# Reading a nanobody interface on a Streptomyces DUF6415 protein

The surface covered by this nanobody (VHH) consisted of several helical stretches, a loop near the target's N-terminus and its C-terminal tail, with charged and nonpolar side chains mixed across it. The target was a DUF6415 family natural product biosynthesis protein from Streptomyces, possibly a single domain of it. All structures and binding outcomes described here were computed, not measured.

Target sequence: MDWKQVYRSLDRLLGEDDHPQPTHIDHDAAEELAQRFRGAVMQLVHRGLRDDADRDPEAARLIALARELRDEELPSGAQQALGLLRRLGAVTVELVDRLESMGIIEGVSKC

Starting nanobody: QVQLVESGGGLVQPGRSLRLSCAASGYDIRYRELAWYRQAPGKQRELVASITILRDTNYADSVKGRFTISRDNGKNTVYLQMNSLKPEDTAVYYCNVRNSPYWGQGTQVTVSS

The two are predicted to dock like this:
């Protein structure tokens, strides 16, 4: 899996210090991003549990949170949808980082 | 190669302020939670403040209302504004990227009359 796509997807949801965050997202774009993060979470959780990552308390916390956010229905309101997508995207990249630090996945430290 | 470089420490009188900086290279902090820790001589390292990817902050009780963590992702830098400094704040201050093994060398803060 190309984990760099997860980081690029999160970029679409974050602002910069001198640029405001997006305050609006098209419904189709929100669904597309949700599907990307949910697919990434599914693979990260599978690989993490296969390699006993949940022995590490932080990885266990991230896996639990990632599953919870993956399973939330995307809200119909734009602001609530952005809120969920930001939380889901954030936990997804945190899980990528944690699993990489544990040697379970490769290749994103420069992102 | 990831580097974290803390700066801004020094010797100050009680009640004064300092601003610490932690500049990162080889690593984009935009996608990471950042934290400041401190360690006084003979004590364990303790969490001082953290800031998430979404800019949610958390503080140790001993520094709430006096310290403020912030981030400038464009400069790849995290800050700790320390106001109303007390002698008890004397320590080496370290920044760390959560979920990674990278730590800075630390910057000494000494609060003494």
């Amino acid at each position: 899996m190309d984990w760099k796509q997860v980081y690029r997807s999160l970029d679409r949801l974050l602002g910069e210090d001198d640029h405001p965050q997006p305050t609006h997202i098209d419904h189709d774009a929100a669904e597309e991003l949700a599907q990307r993060f949910r697919g990434a979470v599914m693979q990260l959780v599978h690989r993490g549990l296969r390699d006993d990552a949940d022995r590490d308390p932080e990885a266990a916390r991230l896996i639990a949170l990632a599953r919870e956010l993956r399973d939330e229905e995307l809200p119909s309101g734009a602001q609530q949808a952005l809120g969920l997508l930001r939380r889901l995207g954030a936990v997804t990249v945190e899980l990528v980082d944690r699993l990489e630090s544990m040697g379970i996945i490769e290749g994103v430290s420069k992102c | 190669q990831v580097q974290l470089v803390e700066s801004g420490g020094g010797l100050v009188q009680p009640g004064r302020s300092l601003r610490l900086s932690c500049a990162a290279s080889g690593y984009d902090i935009r996608y990471r939670e950042l934290a400041w820790y401190r360690q006084a001589p003979g004590k364990q390292r303790e969490l001082v403040a953290s800031i998430t990817i979404l800019r949610d902050t958390n503080y140790a009780d001993s520094v709430k209302g006096r310290f403020t963590i912030s981030r400038d992702n464009g400069k790849n830098t995290v800050y700790l504004q320390m106001n109303s400094l007390k002698p008890e704040d004397t320590a080496v201050y370290y920044c760390n990227v959560r979920n990674s093994p990278y730590w800075g060398q630390g910057t000494q803060v000494t609060v003494s009359s």

Residues are numbered sequentially along each chain, not by an antibody scheme. Each round made one substitution in the current lead, initially the starting nanobody, and was judged against that lead.

## Round 1: Y27V

Y27V, in CDR1, was strongly disfavored by the calculation. The tyrosine had only grazed target D97 and S109, and valine made no stable contact at all. Such light contacts hardly explain so large a loss, though the short, branched side chain may also have altered the loop's shape.

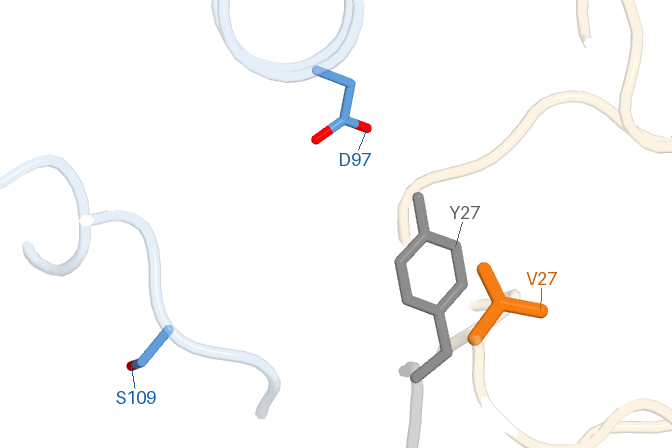
Y27V near target D97 and S109, with the old side chain in gray, the new one in orange and target residues in blue. In every panel, a dashed line is a polar contact in that particular model; the text goes by what most predictions agree on, which may be fewer bonds.

## Round 2: Y31R

With Y31R in CDR1, predicted affinity fell sharply. The tyrosine had packed against target Y7 and D11 and hydrogen-bonded to D11. Arginine still lay against Y7, formed a salt bridge with D11 and bonded to the target's C111 backbone. Elsewhere, binder R32 gained packing on target D97, but binder I53 lost touch with target E94 and binder R98 lost its salt bridge to target E58. Plausibly, a flexible chain could not seat the nanobody as the ring had.

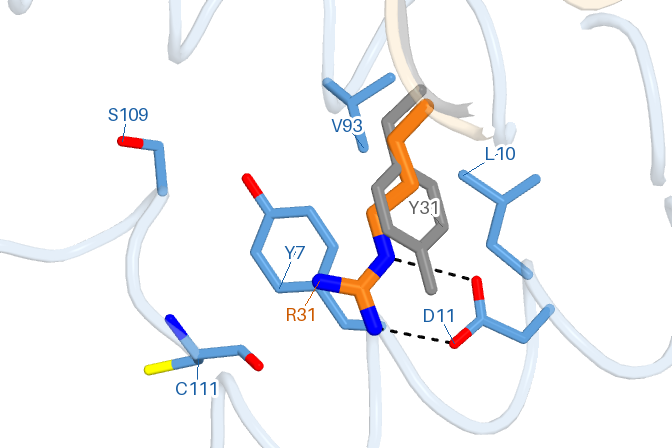
Y31R with target Y7, D11, C111 and neighboring residues.

## Round 3: N99S

The modelled interface deteriorated badly with N99S in CDR3. Asparagine had rested on target D97 and R98 and hydrogen-bonded to the latter, whereas serine managed only a backbone hydrogen bond to that arginine. The binder's own R98 also moved away from target E58 and R61, losing a salt bridge along with a like-charge contact. Serine was probably too short to replace the amide.

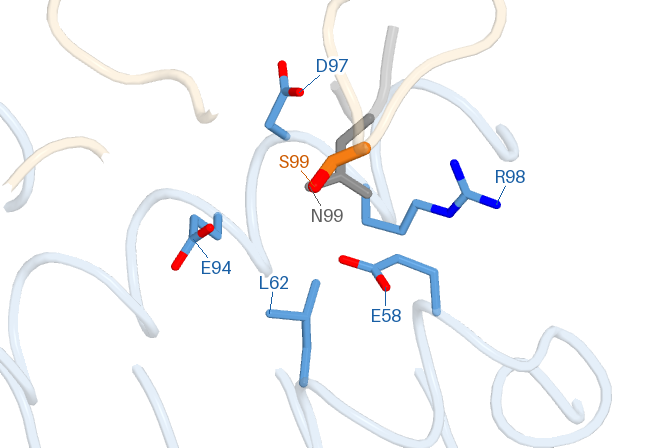
N99S beside target E58, D97 and R98.

## Round 4: R30D

R30D, in CDR1, brought a steep drop in predicted affinity. Arginine had formed salt bridges with target D11 and E16, bonded to the backbone of D11 and G15, and packed on L14. The aspartate variant could not be placed reliably on the target, as might be expected when a negative charge faces two carboxylates.

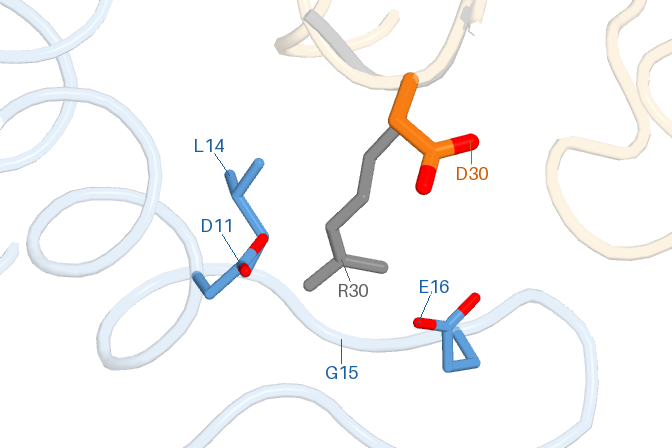
R30D laid onto the earlier design's pose, with target D11, L14, G15 and E16.

## Round 5: R32L

The calculation heavily disfavored R32L in CDR1. Arginine had made a salt bridge with target D97, and with leucine no dependable binding arrangement emerged. A hydrocarbon side chain cannot pair with a carboxylate, which suggested that this ion pair helped anchor the loop.

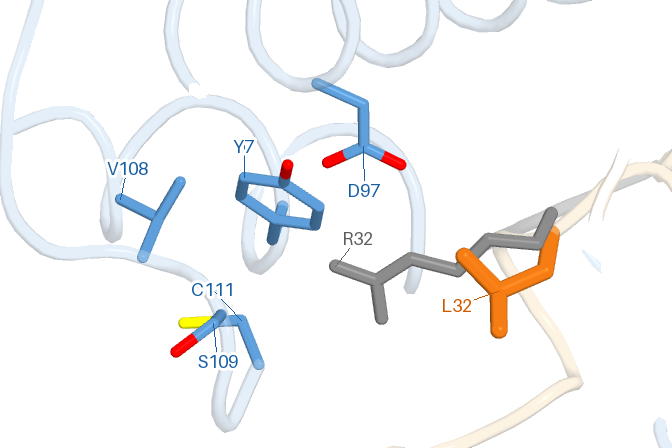
R32L laid onto the earlier design's pose, near target D97, S109 and C111.

## Round 6: N99D

N99D caused a large fall in predicted affinity. Asparagine's contacts with target D97 and R98 gave way to an uncertain pose. Aspartate is almost the same size, but it loses a hydrogen-bond donor and would put negative charge near target D97. Together with the serine result, this suggested a need for both the length and the neutrality of the amide.

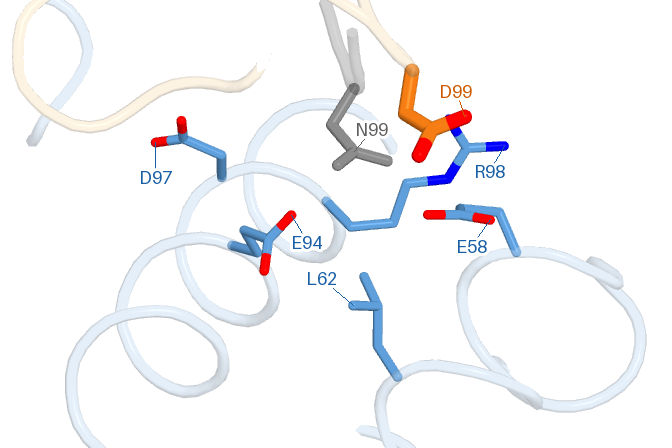
N99D laid onto the earlier design's pose, among target E58, E94, D97 and R98.

## Round 7: R32M

With R32M, the modelled interface deteriorated severely. The variant lacked the group that had paired with target D97, and its position on the target was unresolved. Methionine offers some of arginine's length and flexibility, so its failure alongside leucine pointed to the charged, hydrogen-bonding tip as the important feature.

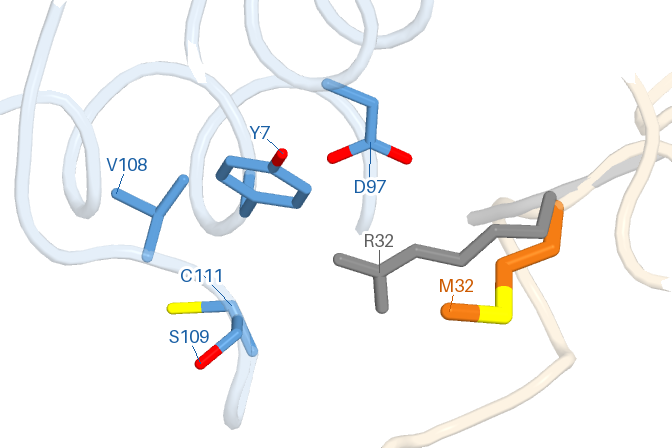
R32M laid onto the earlier design's pose, with target D97, S109 and C111.

## Round 8: Y31L

Y31L was disfavored by a wide margin in the calculation. Where tyrosine had engaged target Y7 and D11, leucine yielded no trustworthy pose. It kept a nonpolar character but had neither a flat ring nor a hydroxyl, so hydrophobicity alone seemed insufficient.

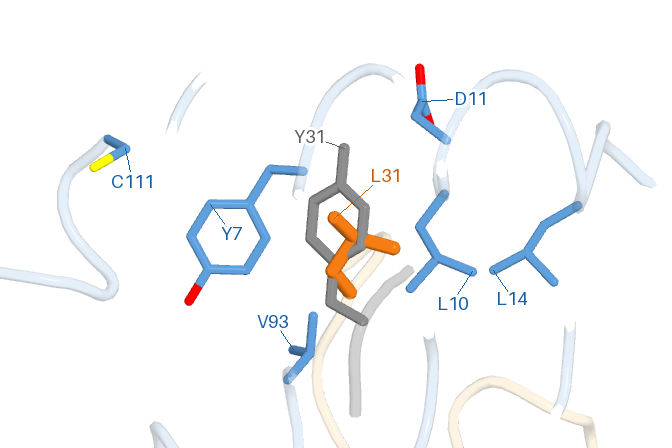
Y31L amid target Y7, L10, D11 and L14.

## Round 9: Y31E

Predicted affinity plunged with Y31E. Tyrosine's packing on target Y7 and its hydrogen bond to D11 had no counterpart in the variant, which the model could not dock convincingly. Glutamate probably added repulsion from D11 to the loss of the ring.

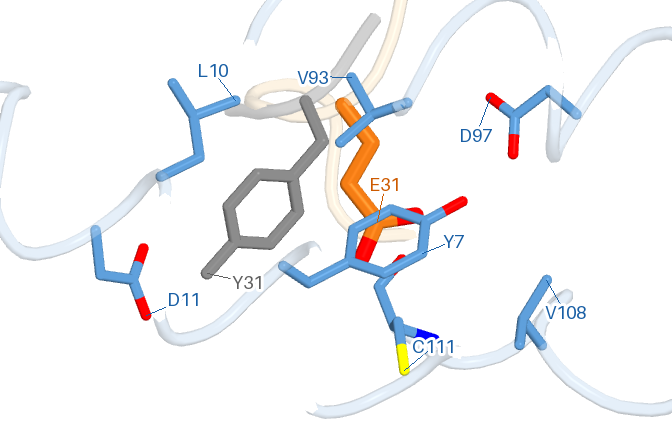
Y31E laid onto the earlier design's pose, close to target Y7, L10 and D11.

## Round 10: D28K

D28K, in CDR1, raised predicted affinity and became the current lead. Aspartate had merely brushed target C111, the last residue of the chain. Lysine packed against it, and the two backbones formed a hydrogen bond, although binder I53 lost its packing on target E94. Any charge benefit is an inference, since no salt bridge appeared, but lysine should suit a nearby terminal carboxylate better than aspartate does.

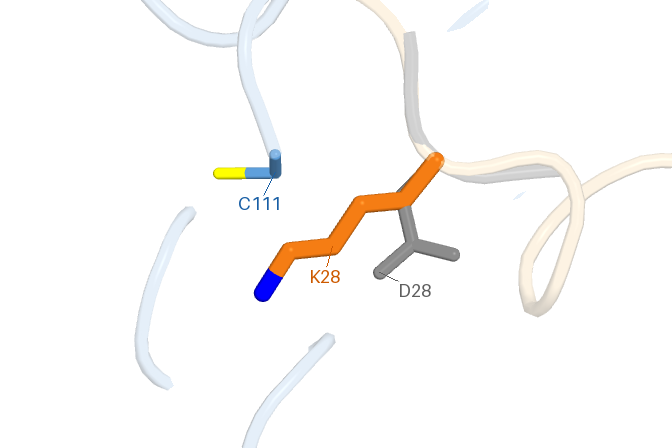
D28K next to target C111.

## Round 11: I53D

I53D, in CDR2, was strongly disfavored by the calculation relative to the new lead. Isoleucine had spanned target L14 and A90, while aspartate touched only L14. CDR1 contacts shifted too: binder Y31 picked up target L10 and L14, and binder R32 picked up V93, but binder K28, Y31 and R32 each lost a contact with target C111. A carboxylate on this nonpolar patch would be costly to strip of water, and may have pushed the nanobody out of position.

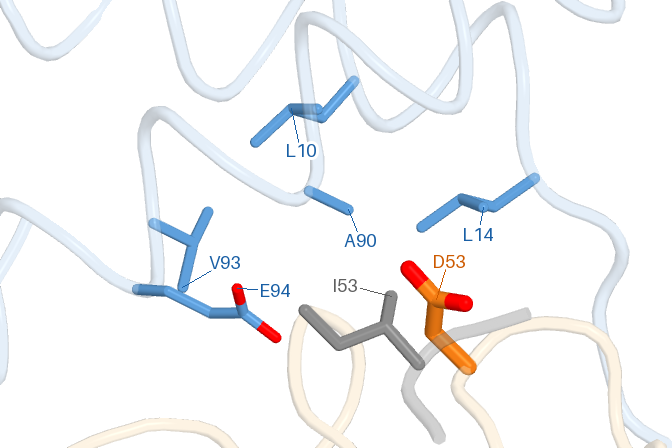
I53D facing target L14, A90 and E94.

## Round 12: Y27R

The modelled interface improved with Y27R, which joined D28K in the current lead. Tyrosine had by then been resting on target S109, and arginine instead formed a salt bridge with target E100. Binder Y31 gained packing on target L10 and binder I53 regained E94, while binder N99 stopped packing on target R98. Arginine apparently had the reach and charge to use an acid that neither tyrosine nor valine had engaged.

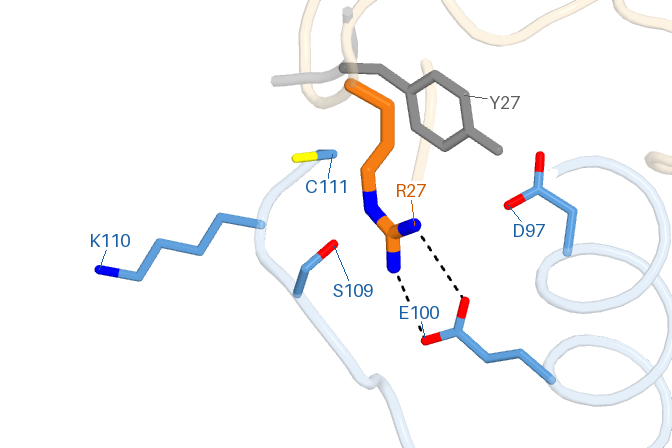
Y27R with target E100, S109, K110 and C111.

## Round 13: R30S

Predicted affinity dropped steeply with R30S. In the current lead, arginine paired with target D11, bonded to the D11 and G15 backbone and lay against L14. Serine left the complex without a well-defined pose. Because even a neutral replacement failed, the aspartate result in round 4 probably reflected the loss of arginine's contacts and not just repulsion.

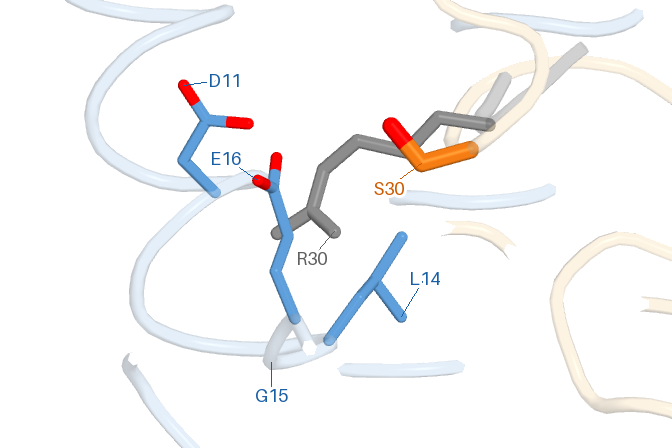
R30S opposite target D11, L14, G15 and E16.

## Round 14: I53G

I53G was heavily disfavored by the calculation. Isoleucine had covered target L14, A90 and E94, and with glycine the model found no reliable placement. Removing the side chain would leave a gap and loosen CDR2. Taken with the aspartate result, this suggested that the site needed nonpolar bulk.

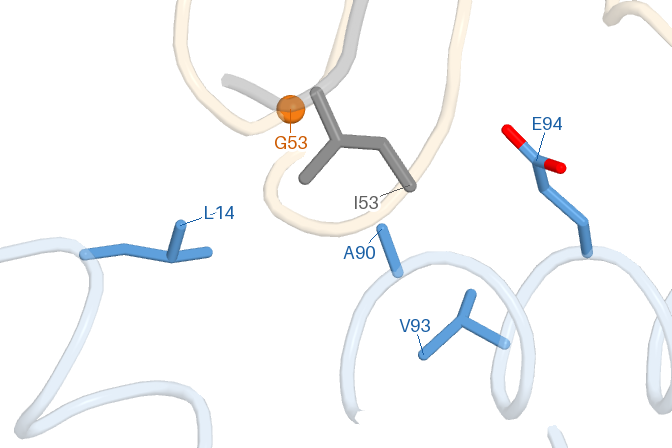
I53G at target L14, A90, V93 and E94.

## Round 15: R55G

R55G, in CDR2, left predicted affinity about the same and was not carried forward. Arginine had formed a salt bridge with target D17, while glycine made no lasting contact. Binder R27 gained contacts with target S109 and K110. Meanwhile, the backbone bonds from binder N73 to target D17 and from binder K28 to target C111 disappeared, as did binder I53's packing on target L14. The gains may have offset the losses, or this salt bridge may have contributed little.

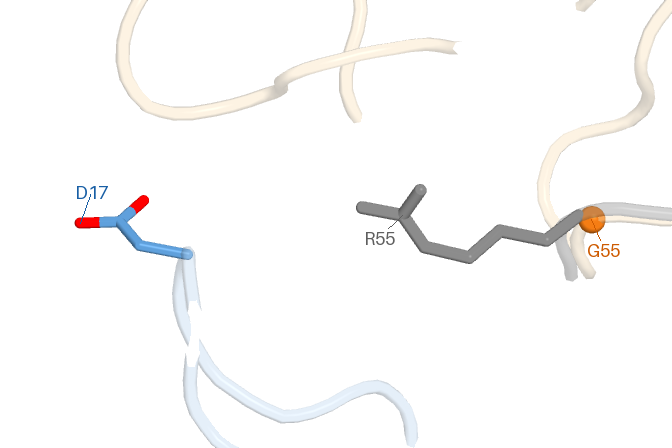
R55G beside target D17.

## Round 16: Y31V

Y31V made the modelled interface deteriorate drastically. Tyrosine by then packed on target Y7, L10, D11 and C111 while hydrogen-bonding to D11, and the valine variant had no clear binding mode. Valine was probably too small to link the target's N-terminal helix with its tail. Like the other replacements here, it lacked tyrosine's combination of a broad ring and a polar tip.

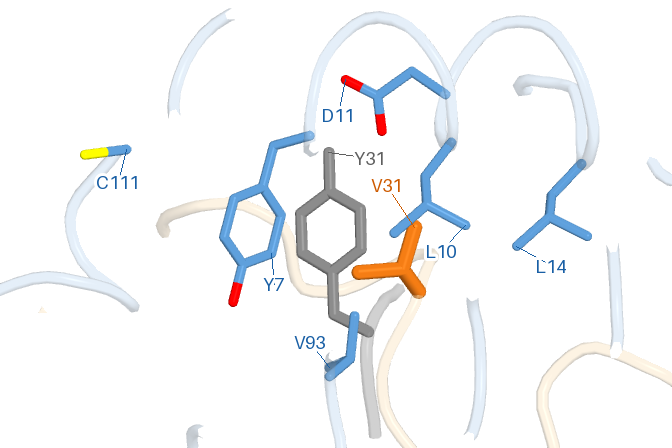
Y31V surrounded by target Y7, L10, D11 and C111.

## Round 17: E33P

E33P, in CDR1, was favored by the calculation and entered the current lead. Glutamate had sat close to target E94, placing two negative charges together. Proline packed against that same residue. Relief of repulsion is the simplest explanation, though proline may also have stiffened the loop, and this substitution alone could not separate the two effects.

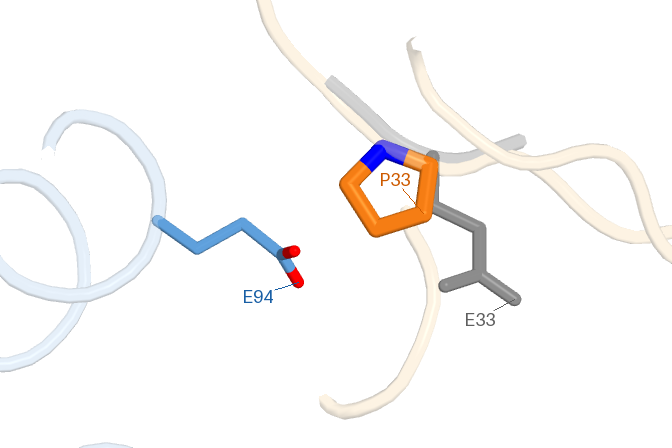
E33P against target E94.

## Round 18: R27N

With R27N, predicted affinity fell a long way, so arginine stayed. It had paired with target E100, bonded to the S109 backbone and packed on C111. Asparagine kept only the S109 bond, and binder R30 lost its salt bridge with target E16. A short, neutral side chain apparently could not replace arginine's reach to E100.

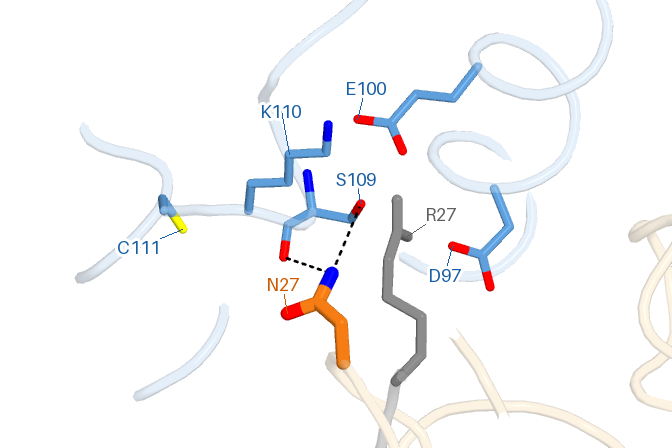
R27N near target E100, S109 and C111.

## The resulting nanobody

The best design overall carried Y27R, D28K and E33P, all in CDR1. Its predicted affinity was far higher than that of the starting nanobody, and its interface was modelled with confidence.

Final nanobody: QVQLVESGGGLVQPGRSLRLSCAASGRKIRYRPLAWYRQAPGKQRELVASITILRDTNYADSVKGRFTISRDNGKNTVYLQMNSLKPEDTAVYYCNVRNSPYWGQGTQVTVSS

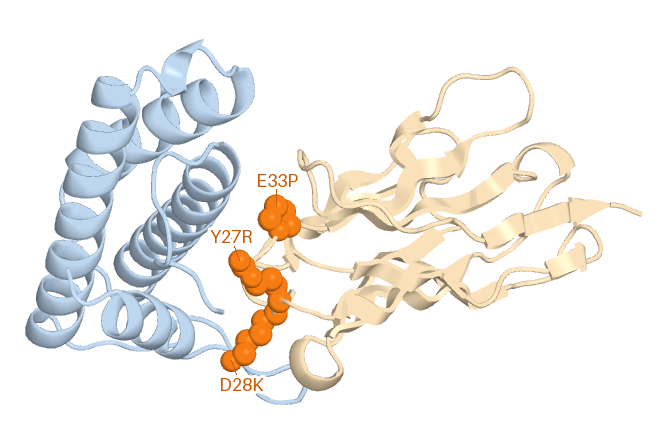
The whole final complex, with the target in pale blue, the binder in pale orange and the side chains that differ from the start as orange spheres.

## What this target wants from a binder

The predictions favored a positively charged CDR1 matched to the target's acids, with binder R27 at target E100, R30 at D11 and E16, and R32 at D97. Between these arginines, they favored tyrosine at binder position 31, packed on target Y7, L10 and C111 and bonded to D11. Lysine was preferred to aspartate at binder position 28, although it was not among the final model's steady contacts. Proline was preferred to glutamate at binder position 33, opposite target E94.

Outside CDR1, the calculation favored a bulky nonpolar side chain at binder position 53, over target L14 and A90, and a neutral amide at position 99, which finally contacted target E58 and R98. Binder L54 packed on target R86, R87 and A90 but was never varied. Binder R55 appeared dispensable despite its salt bridge.

The predictions argued against acidic side chains at binder positions 28, 30, 31, 33, 53 and 99, and against shortening or neutralizing the arginines at 27, 30 and 32. They also disfavored stripping the side chain from I53 or giving up the ring of Y31, even for a residue that could form a new salt bridge.